Biochemist: The target is a DNA-binding transcriptional regulator of the MarR family, from Bacillota: MKKENFSVEIVELERLLRWVSTSIKRKGREILSDFEITPPQFEALLYMIKEGELTISELSNKMFLACSTITDLVDRMEKNQLVERVRDSRDRRVVRIRVLEKGDKLIDEVLDARRAYLQEALSDINTEHKQMIIEALNAIHQRTGAECEFLIKE
The starting design is a small single-chain binder: EKEALKILKEKQLYEVVEKNGEIFLGFIDFEEEAAEEILKLLEKKFGKDNVKAKENEFGGISAIRLPVESVEEAKEIVEELL

In silico complex, binder last:
Amino acid sequence: MKKENFSVEIVELERLLRWVSTSIKRKGREILSDFEITPPQFEALLYMIKEGELTISELSNKMFLACSTITDLVDRMEKNQLVERVRDSRDRRVVRIRVLEKGDKLIDEVLDARRAYLQEALSDINTEHKQMIIEALNAIHQRTGAECEFLIKE
Amino acid sequence: EKEALKILKEKQLYEVVEKNGEIFLGFIDFEEEAAEEILKLLEKKFGKDNVKAKENEFGGISAIRLPVESVEEAKEIVEELL
Repeated sequence: MKKENFSVEIVELERLLRWVSTSIKRKGREILSDFEITPPQFEALLYMIKEGELTISELSNKMFLACSTITDLVDRMEKNQLVERVRDSRDRRVVRIRVLEKGDKLIDEVLDARRAYLQEALSDINTEHKQMIIEALNAIHQRTGAECEFLIKE
Repeated sequence: EKEALKILKEKQLYEVVEKNGEIFLGFIDFEEEAAEEILKLLEKKFGKDNVKAKENEFGGISAIRLPVESVEEAKEIVEELL
């Protein structure tokens, strides 16, 4: 088996990014448990906020679940007034899912709770160092791309 | 570990779907321990390079692509492992 020699910086970057990402994601799940929303409901809301009003079929494809399962998920979100069904403006036979004000607010509250956690965790890091971290993360983001194509072909 | 798999099966928190000719095991409600355990079982069965998992916003596994030709085949394999 070939042995690769990586610089100390690359070894440490891989380790730190892996550990930090895991820590933040795990905390995000803990924070979500304080709200009246399930992880699949939260993911569905994020897709719709990012990509606009989606159909059941479009959500089914993005979440890798059957249309009937997505219908049940949307029914529960609609009963909780997080979303509503609307007809497509161009083709009234098409039904799309719109995020309601309560859904938007819930997402904002979850994100704000995550930001409050981050603020406390970094409270003893001064503004200059926080800015350096932001610059480093932006550099990594630009070079690693925002697209995740390796799991699913569309 | 085995407790998490039992919960997944009893509550039917997963399903098998076909998307664009590929077969996926999708998780309906997130059970981190259960999804990780079934991923390990699938990797042991098919080889680590032939099983791909998708992570959700919280680092949990939301779907697993299976190297099989049909939904029926995937369902049999998953039931066999559980």
How does it sit?

Structural biologist: Everything here is computed, poses and verdicts alike; no measured affinity stands behind any of it. In the model, the binder's first strand lies along the target's Phe64, Leu65 and Ala66. Binder Glu15 hydrogen-bonds through its side chain to the backbone of Ala66 and also to Thr69, Val17 packs on Phe64, Leu65 and Ala66, and Lys19 hydrogen-bonds to Ser60 and Asn61. Binder Phe24, Lys54 and Ala63 also touch Phe64. Elsewhere, loop residue Phe58 sits among the target's Gly28, Arg29, Leu32 and Phe42, Phe30 rests on Arg29 and Pro39, Glu57 pairs with Arg114, and Glu55 pairs with Lys25. Each trial is judged against the template, the best design so far.

Biochemist: Take D29L/F58Q/A63Y. Would that variant bind the target better or worse than the template?

Structural biologist: Far worse, by prediction, so the template stays. The model finds no dependable placement, so the new contacts can't be read. Phe58 had packed among Gly28, Arg29, Leu32 and Phe42; glutamine is polar and has no ring, which probably costs nonpolar contact. Ala63, on strand 4, touched Phe64, and Asp29 had no steady contact. The three replacements can't be separated.

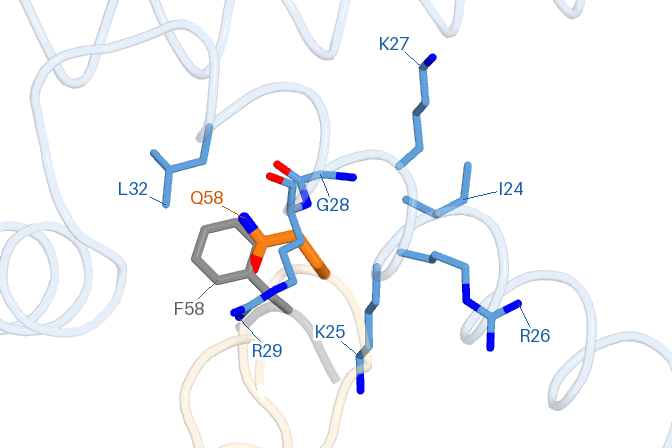
F58Q laid onto the earlier design's pose, near Gly28, Arg29 and Leu32: old side chain gray, new one orange, target residues blue. Dashes in these pictures mark polar contacts in a single prediction; a bond that most other predictions lack is treated as absent in the text.

Biochemist: Give a verdict on F24N/E32Q: tighter, looser or the same?

Structural biologist: Looser, the prediction says, and the template is kept. Phe24, on strand 2, packed on the target's Phe64 and Ile152; Asn24 keeps only Phe64. Gln32 now packs on Arg29, which Glu32 hardly met. The pose shifts, and Lys19 loses its hydrogen bond to Asn61. Small, polar asparagine likely offers less nonpolar contact than phenylalanine, though the two replacements came together.

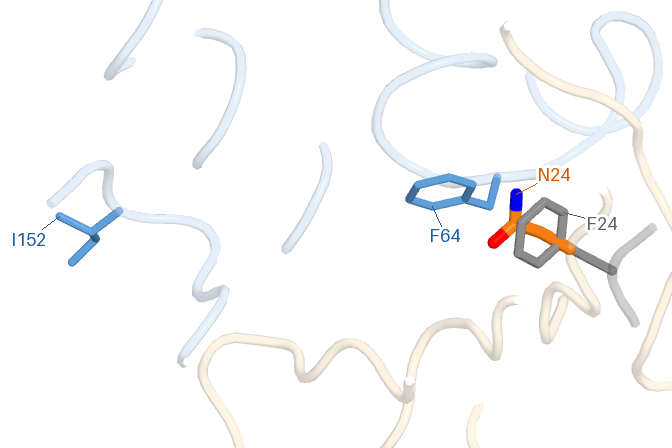
F24N beside the target's Phe64 and Ile152.

Biochemist: With E15V/R65Y, is binding tightened or loosened?

Structural biologist: Loosened badly, as predicted, and the template stands. No reliable pose comes out. Glu15's side chain had held the backbone of Ala66 and also Thr69; valine's side chain can't hydrogen-bond, a plausible reason for the loss. Arg65, on strand 4, had no steady contact, but tyrosine's share there can't be excluded.

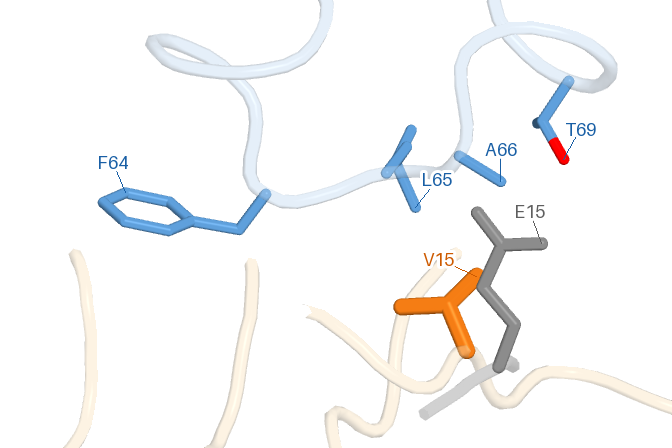
E15V laid onto the earlier design's pose, with the target's Phe64, Leu65, Ala66 and Thr69.

Biochemist: What happens to binding if we go with D29P/N56F?

Structural biologist: It is predicted to get weaker, so the template is unchanged. Pro29 gains contact with the target's Pro39 and Pro40, and Phe56 stays on Glu43, as Asn56 did. Phe58 adds Leu46 but leaves Gly28, while Glu15 loses its packing on Ala66 and Ile28 its packing on Thr69. The gains in the loops seemingly don't repay those losses.

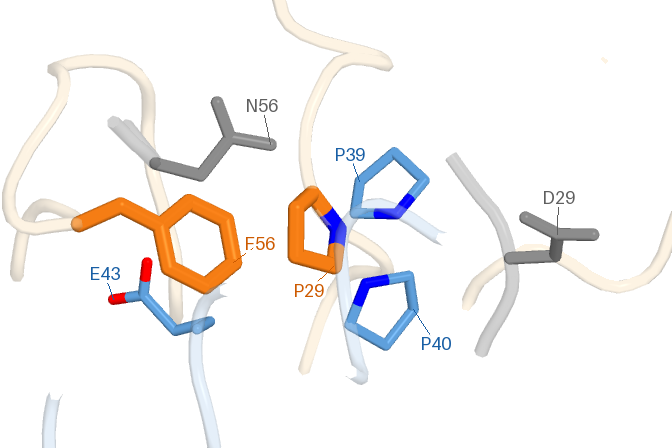
N56F and D29P near the target's Pro39, Pro40 and Glu43.

Biochemist: Would the E15K/F58G variant bind better or worse than the template?

Structural biologist: Much worse, in the prediction; the template remains. Again no pose can be trusted. Glu15 had supplied hydrogen bonds to Ala66 and Thr69, and Phe58 the packing around Leu32 and Phe42. Glycine has no side chain to fill that space, a likely cost, but lysine's part can't be told apart from it.

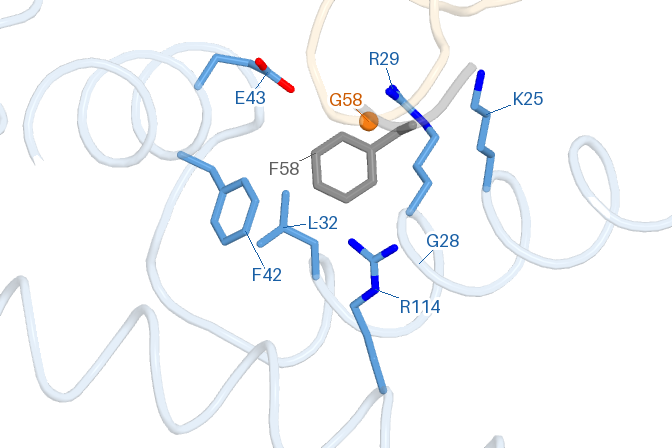
F58G laid onto the earlier design's pose, around the target's Gly28, Arg29, Leu32 and Phe42.

Biochemist: Your verdict on V17G/F30K/E55D: tighter, looser or the same?

Structural biologist: Far looser, as modelled, and the template holds. The placement is too uncertain to read. Val17 had packed on Phe64, Leu65 and Ala66, Phe30 on Arg29 and Pro39, and Glu55 had paired with Lys25. Lysine at 30 trades an aromatic ring for a positive charge close to the target's Arg29, which is probably unfavorable. The trial doesn't isolate it.

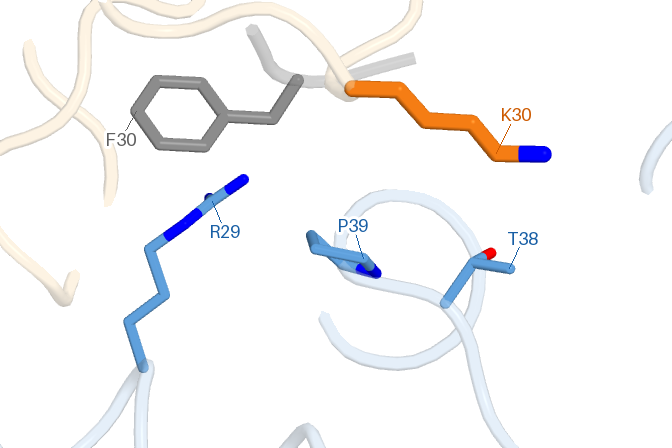
F30K laid onto the earlier design's pose, with the target's Arg29, Thr38 and Pro39.

Biochemist: With V17L/I28V/E57D, is binding tightened or loosened?

Structural biologist: Loosened, by the prediction, and the template is kept. Leu17 holds Phe64 and Leu65 but loses Ala66, and Val28 only grazes Thr69, where Ile28 had packed. Asp57 keeps its salt bridge with Arg114, its packing on Leu46 and its backbone hydrogen bond to Glu43, yet its charge now lies close to Glu43, and like charges repel. Glu15 also stops packing on Leu65 and Ala66. No single replacement can be blamed.

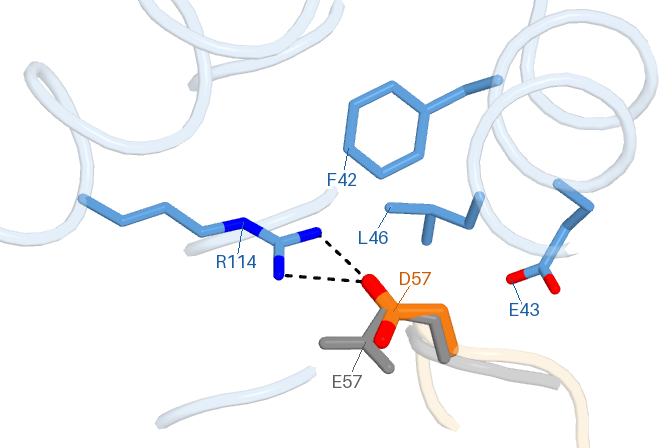
E57D near the target's Phe42, Glu43, Leu46 and Arg114.

Biochemist: What happens to binding with E55D/R65L?

Structural biologist: Nothing much; it is predicted to be roughly unchanged, and the template stays. Asp55, shorter than Glu55, loses the salt bridge with Lys25, and Phe30 loses its packing on Pro39. Leu65 has no steady contact, just like Arg65. The Lys25 pairing may therefore add little, though the contacts don't show why its loss is tolerated.

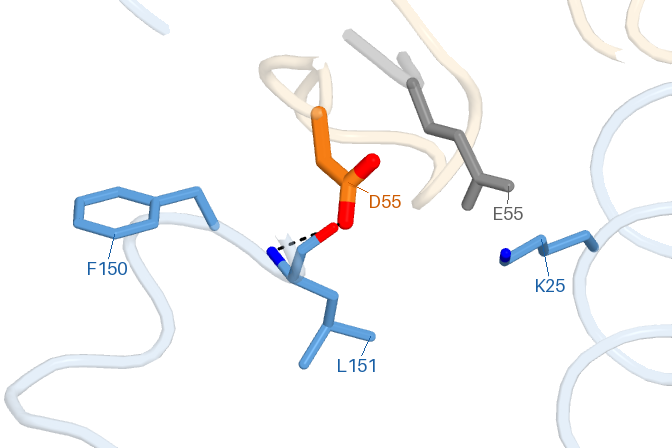
E55D near the target's Lys25, Phe150 and Leu151.

Biochemist: Would K19V/E57Y bind better or worse than the template?

Structural biologist: Better, by prediction, so both replacements enter the template. Val19 gives up Lys19's hydrogen bonds to Ser60 and Asn61 but packs on Asn61 and Phe64. Tyr57 loses the salt bridge with Arg114, packs on Phe42, Leu46 and Ile152, and keeps its backbone hydrogen bond to Glu43. The pose shifts; Glu15 leaves Leu65, and Lys54 loses its hydrogen bond to Tyr47. Added nonpolar contact probably outweighs the lost polar links, with credit shared.

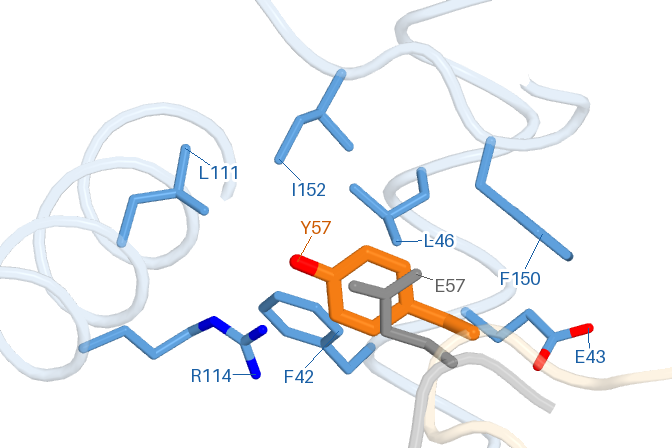
E57Y among the target's Phe42, Leu46, Arg114 and Ile152.

Biochemist: Next, V17R/E32M/E55T: tighter, looser or the same?

Structural biologist: Far looser, as computed; the template is untouched. Arg17 gains hydrogen bonds to Ser60 and Asn61 and still packs on Phe64 and Leu65, but loses Ala66. Met32 gives up a salt bridge with Arg29, and Thr55 the one with Lys25. The backbone hydrogen bonds from Phe30 to Arg29 and from Tyr57 to Glu43 also vanish. Uncharged methionine can't pair with Arg29, one likely cost among several.

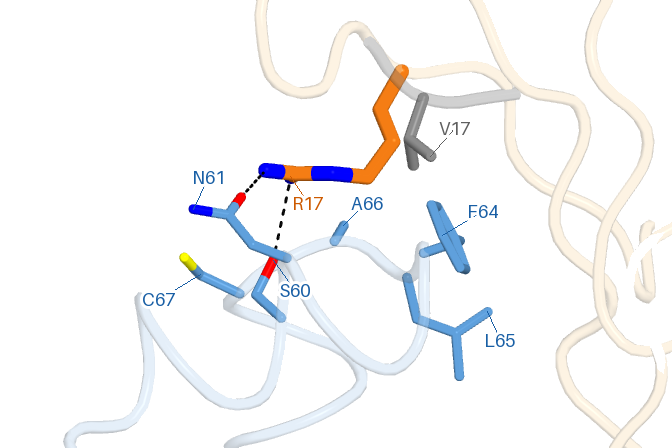
V17R beside the target's Ser60, Asn61, Phe64, Leu65 and Ala66.

Biochemist: With E15H/S62D, is binding tightened or loosened?

Structural biologist: Strongly loosened, the prediction says, so the template stays. The model can't settle on a pose. Glu15 was hydrogen-bonded to Ala66's backbone and to Thr69; histidine's bulkier ring may not fit the same arrangement. Ser62, on strand 4, only brushed Phe64, and aspartate brings a charge there, so the blame stays shared.

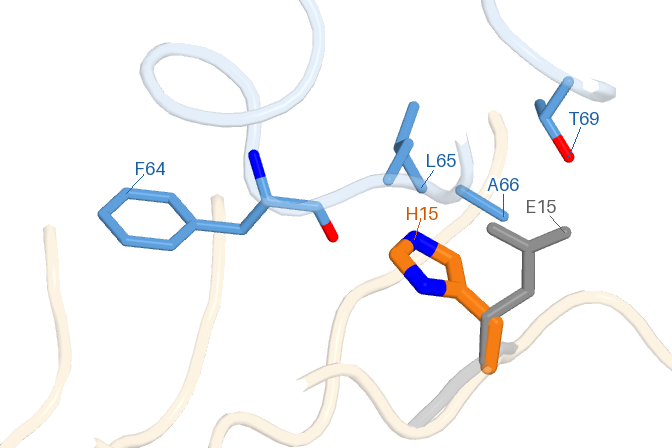
E15H laid onto the earlier design's pose, with the target's Leu65, Ala66 and Thr69.

Biochemist: What happens to binding if we go with E15N/F30Y?

Structural biologist: It is predicted to improve, and both replacements are carried forward. Asn15 keeps the side-chain hydrogen bonds to Ala66's backbone and to Thr69, and packs on Leu65 and Ala66. Tyr30 stays on Pro39, Pro40 and Glu43 and adds a hydrogen bond to Glu43, though its backbone link to Arg29 goes. Tyr57 now packs on Glu43 too. Tyrosine keeps the ring while adding a polar group, which plausibly helps, but asparagine may deserve as much credit.

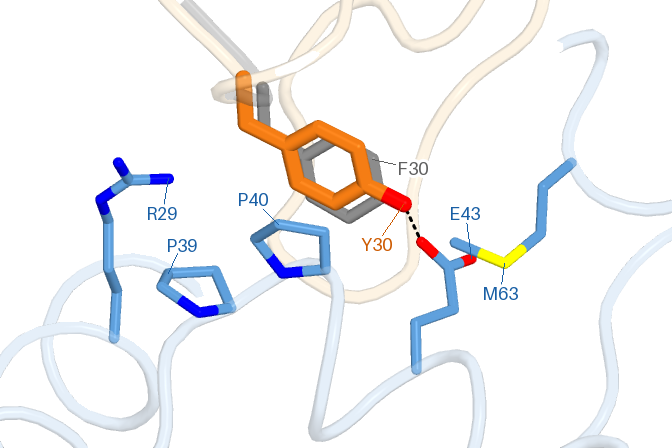
F30Y near the target's Arg29, Pro39, Pro40 and Glu43.

Biochemist: Would K54H/F58Y bind better or worse than the template?

Structural biologist: Far worse, in the prediction; the template stands. His54, on strand 3, still packs on Phe64. Tyr58 keeps only Leu32, losing Gly28, Arg29, Pro39 and Phe42, and Tyr30 loses Pro39, Pro40 and its hydrogen bond to Glu43. Tyrosine's extra polar group probably suits Phe58's largely nonpolar site poorly, though histidine isn't cleared.

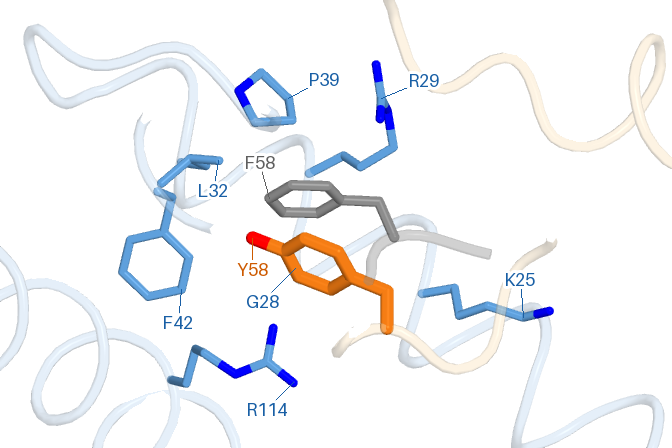
F58Y around the target's Gly28, Arg29, Leu32, Pro39 and Phe42.

Biochemist: And N15F/E55Y: tighter, looser or the same?

Structural biologist: Far looser, by prediction, and the template is kept. No firm pose appears. Phenylalanine's side chain can't make Asn15's hydrogen bonds to Ala66 and Thr69, a probable cost. Tyr55 also removes the charge that paired with Lys25, so the two effects stay mixed.

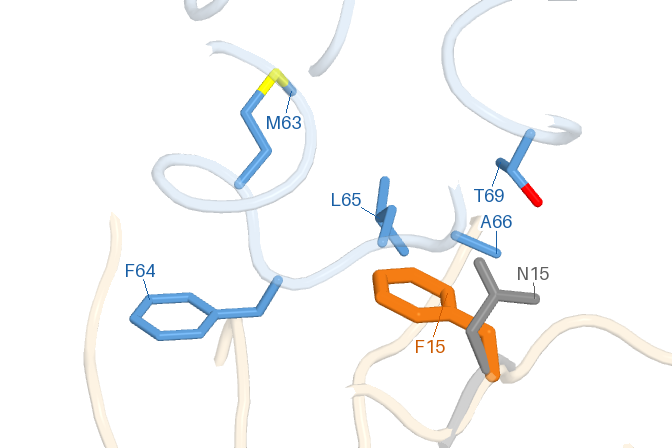
N15F laid onto the earlier design's pose, with the target's Met63, Leu65, Ala66 and Thr69.

Biochemist: With V16I/V19M, is binding tightened or loosened?

Structural biologist: Loosened, as predicted; the template remains. Met19 packs on Asn61 and Phe64, just as Val19 did, and residue 16 has no steady contact either way. The contacts don't explain this result.

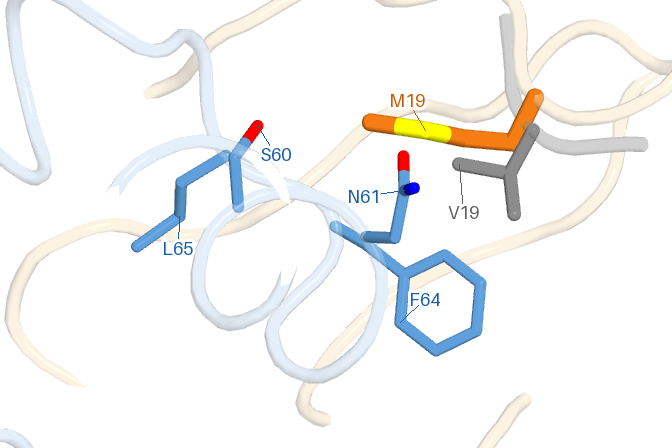
V19M beside the target's Ser60, Asn61, Phe64 and Leu65.

Biochemist: What happens to binding with V19F/E32D/E55R?

Structural biologist: It is predicted to get much weaker, so the template stays. Phe19 adds Ser60 to Asn61 and Phe64, and Asp32 forms a salt bridge with Arg29. Arg55, however, sets a positive charge near Lys25, and Tyr57 loses both its packing and its backbone hydrogen bond to Glu43. Repulsion at Lys25 is one likely cost; the replacements remain entangled.

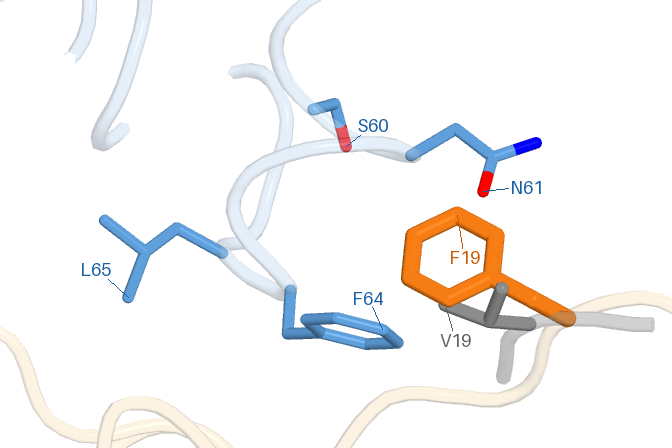
V19F near the target's Ser60, Asn61, Phe64 and Leu65.

Biochemist: Would F24I/Y57K bind better or worse than the template?

Structural biologist: Far worse, the prediction says, and the template holds. There is no pose to rely on. Phe24 had packed on Phe64, and Tyr57 on Phe42, Glu43 and Leu46. Lysine puts a positive charge where the starting Glu57 paired with Arg114, probably a poor match, but isoleucine may contribute too.

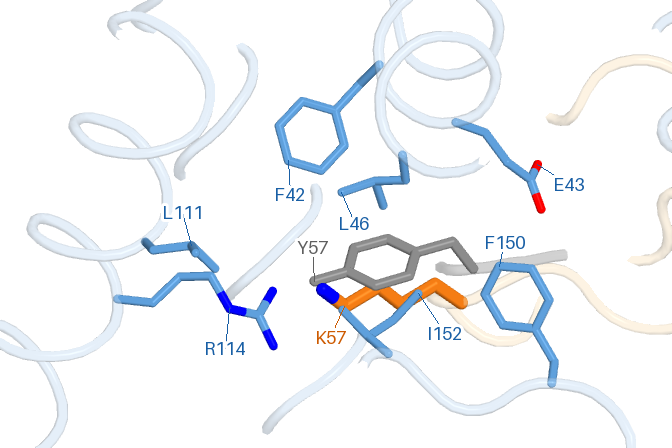
Y57K laid onto the earlier design's pose, with the target's Phe42, Glu43, Leu46 and Arg114.

Biochemist: Give a verdict on F24Y/E31N/Y57E.

Structural biologist: Tighter, as predicted, and all three replacements join the template. Tyr24 stays on Phe64. Glu57 keeps Tyr57's packing on Phe42, Glu43 and Leu46 and its backbone hydrogen bond to Glu43, and regains the salt bridge with Arg114. Glu32 now packs on Arg29, while residue 31 has no steady contact before or after. The restored charge pair is a plausible reason, though not an isolated one.

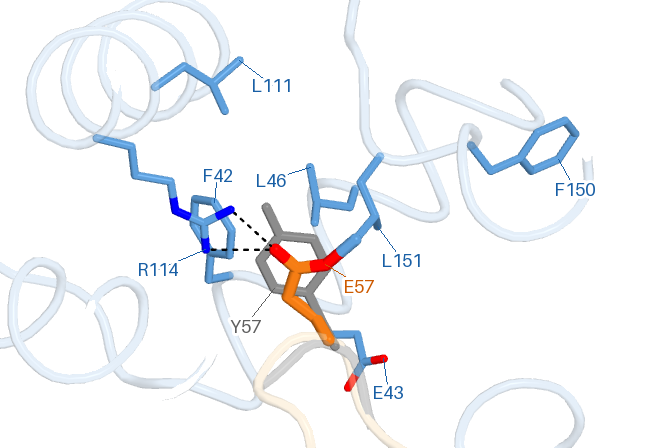
Y57E near the target's Phe42, Glu43, Leu46 and Arg114.

Biochemist: With Y24L/N56Q, is binding tightened or loosened?

Structural biologist: Loosened by a wide margin, in the prediction, so the template is unchanged. The pose can't be trusted. Tyr24 had packed on Phe64, and leucine has no aromatic ring to offer there, a possible cost. Asn56 only skimmed Glu43, but glutamine's effect can't be ruled out.

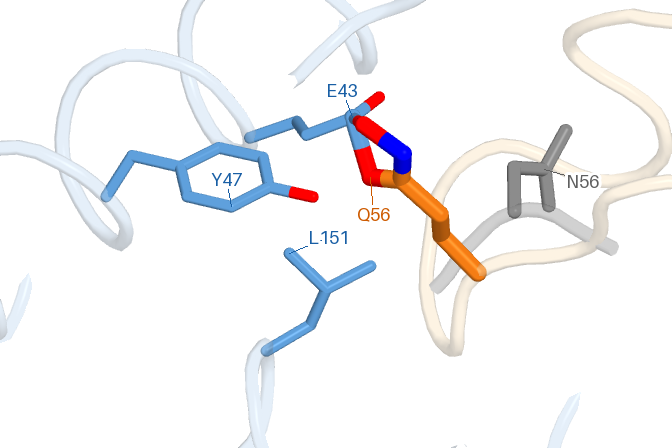
N56Q near the target's Glu43, Tyr47 and Leu151.

Biochemist: Which design is the overall best, then?

Structural biologist: The template that came out of F24Y/E31N/Y57E, predicted to bind far better than the start. It carries E15N, K19V, F24Y, F30Y and E31N, with position 57 back to its original glutamate: EKEALKILKEKQLYNVVEVNGEIYLGFIDYNEEAAEEILKLLEKKFGKDNVKAKENEFGGISAIRLPVESVEEAKEIVEELL

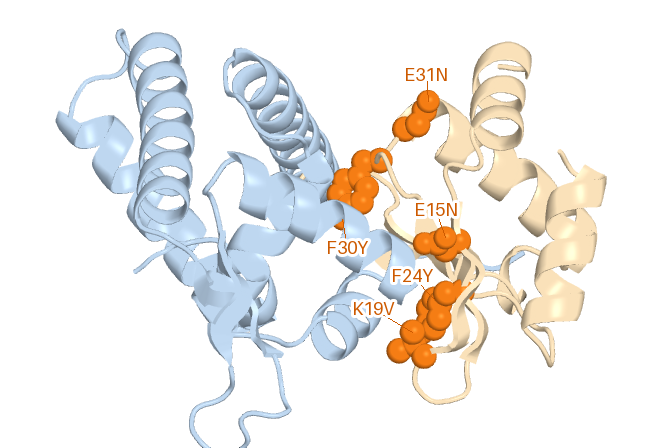
The whole final complex, target pale blue and binder pale orange, with side chains that differ from the start as orange spheres.

Biochemist: So what does this target want from a binder?

Structural biologist: The predictions favor a small polar side chain at 15 that hydrogen-bonds to Ala66's backbone and to Thr69: asparagine sits in the best design, while valine, lysine, histidine and phenylalanine all came with large losses. Valine suits 17 and 19, against Phe64 and its neighbors; every other residue tried at 17, and both larger nonpolar ones at 19, came with weaker predictions. At 24, an aromatic ring on Phe64 looks preferable to asparagine, isoleucine or leucine. Position 58 favors phenylalanine among Gly28, Arg29, Leu32, Pro39 and Phe42; glutamine, glycine and even tyrosine came with large losses. Tyrosine fits 30, by Pro39 and Glu43, where lysine fared badly. At 57, glutamate can pair with Arg114 and still pack on Leu46; tyrosine also served, but avoid lysine. Keep glutamate at 32 facing Arg29. At 55, the pairing with Lys25 looks dispensable, but a positive charge there is a risk. Most replacements came in groups, so these are leanings, not proofs.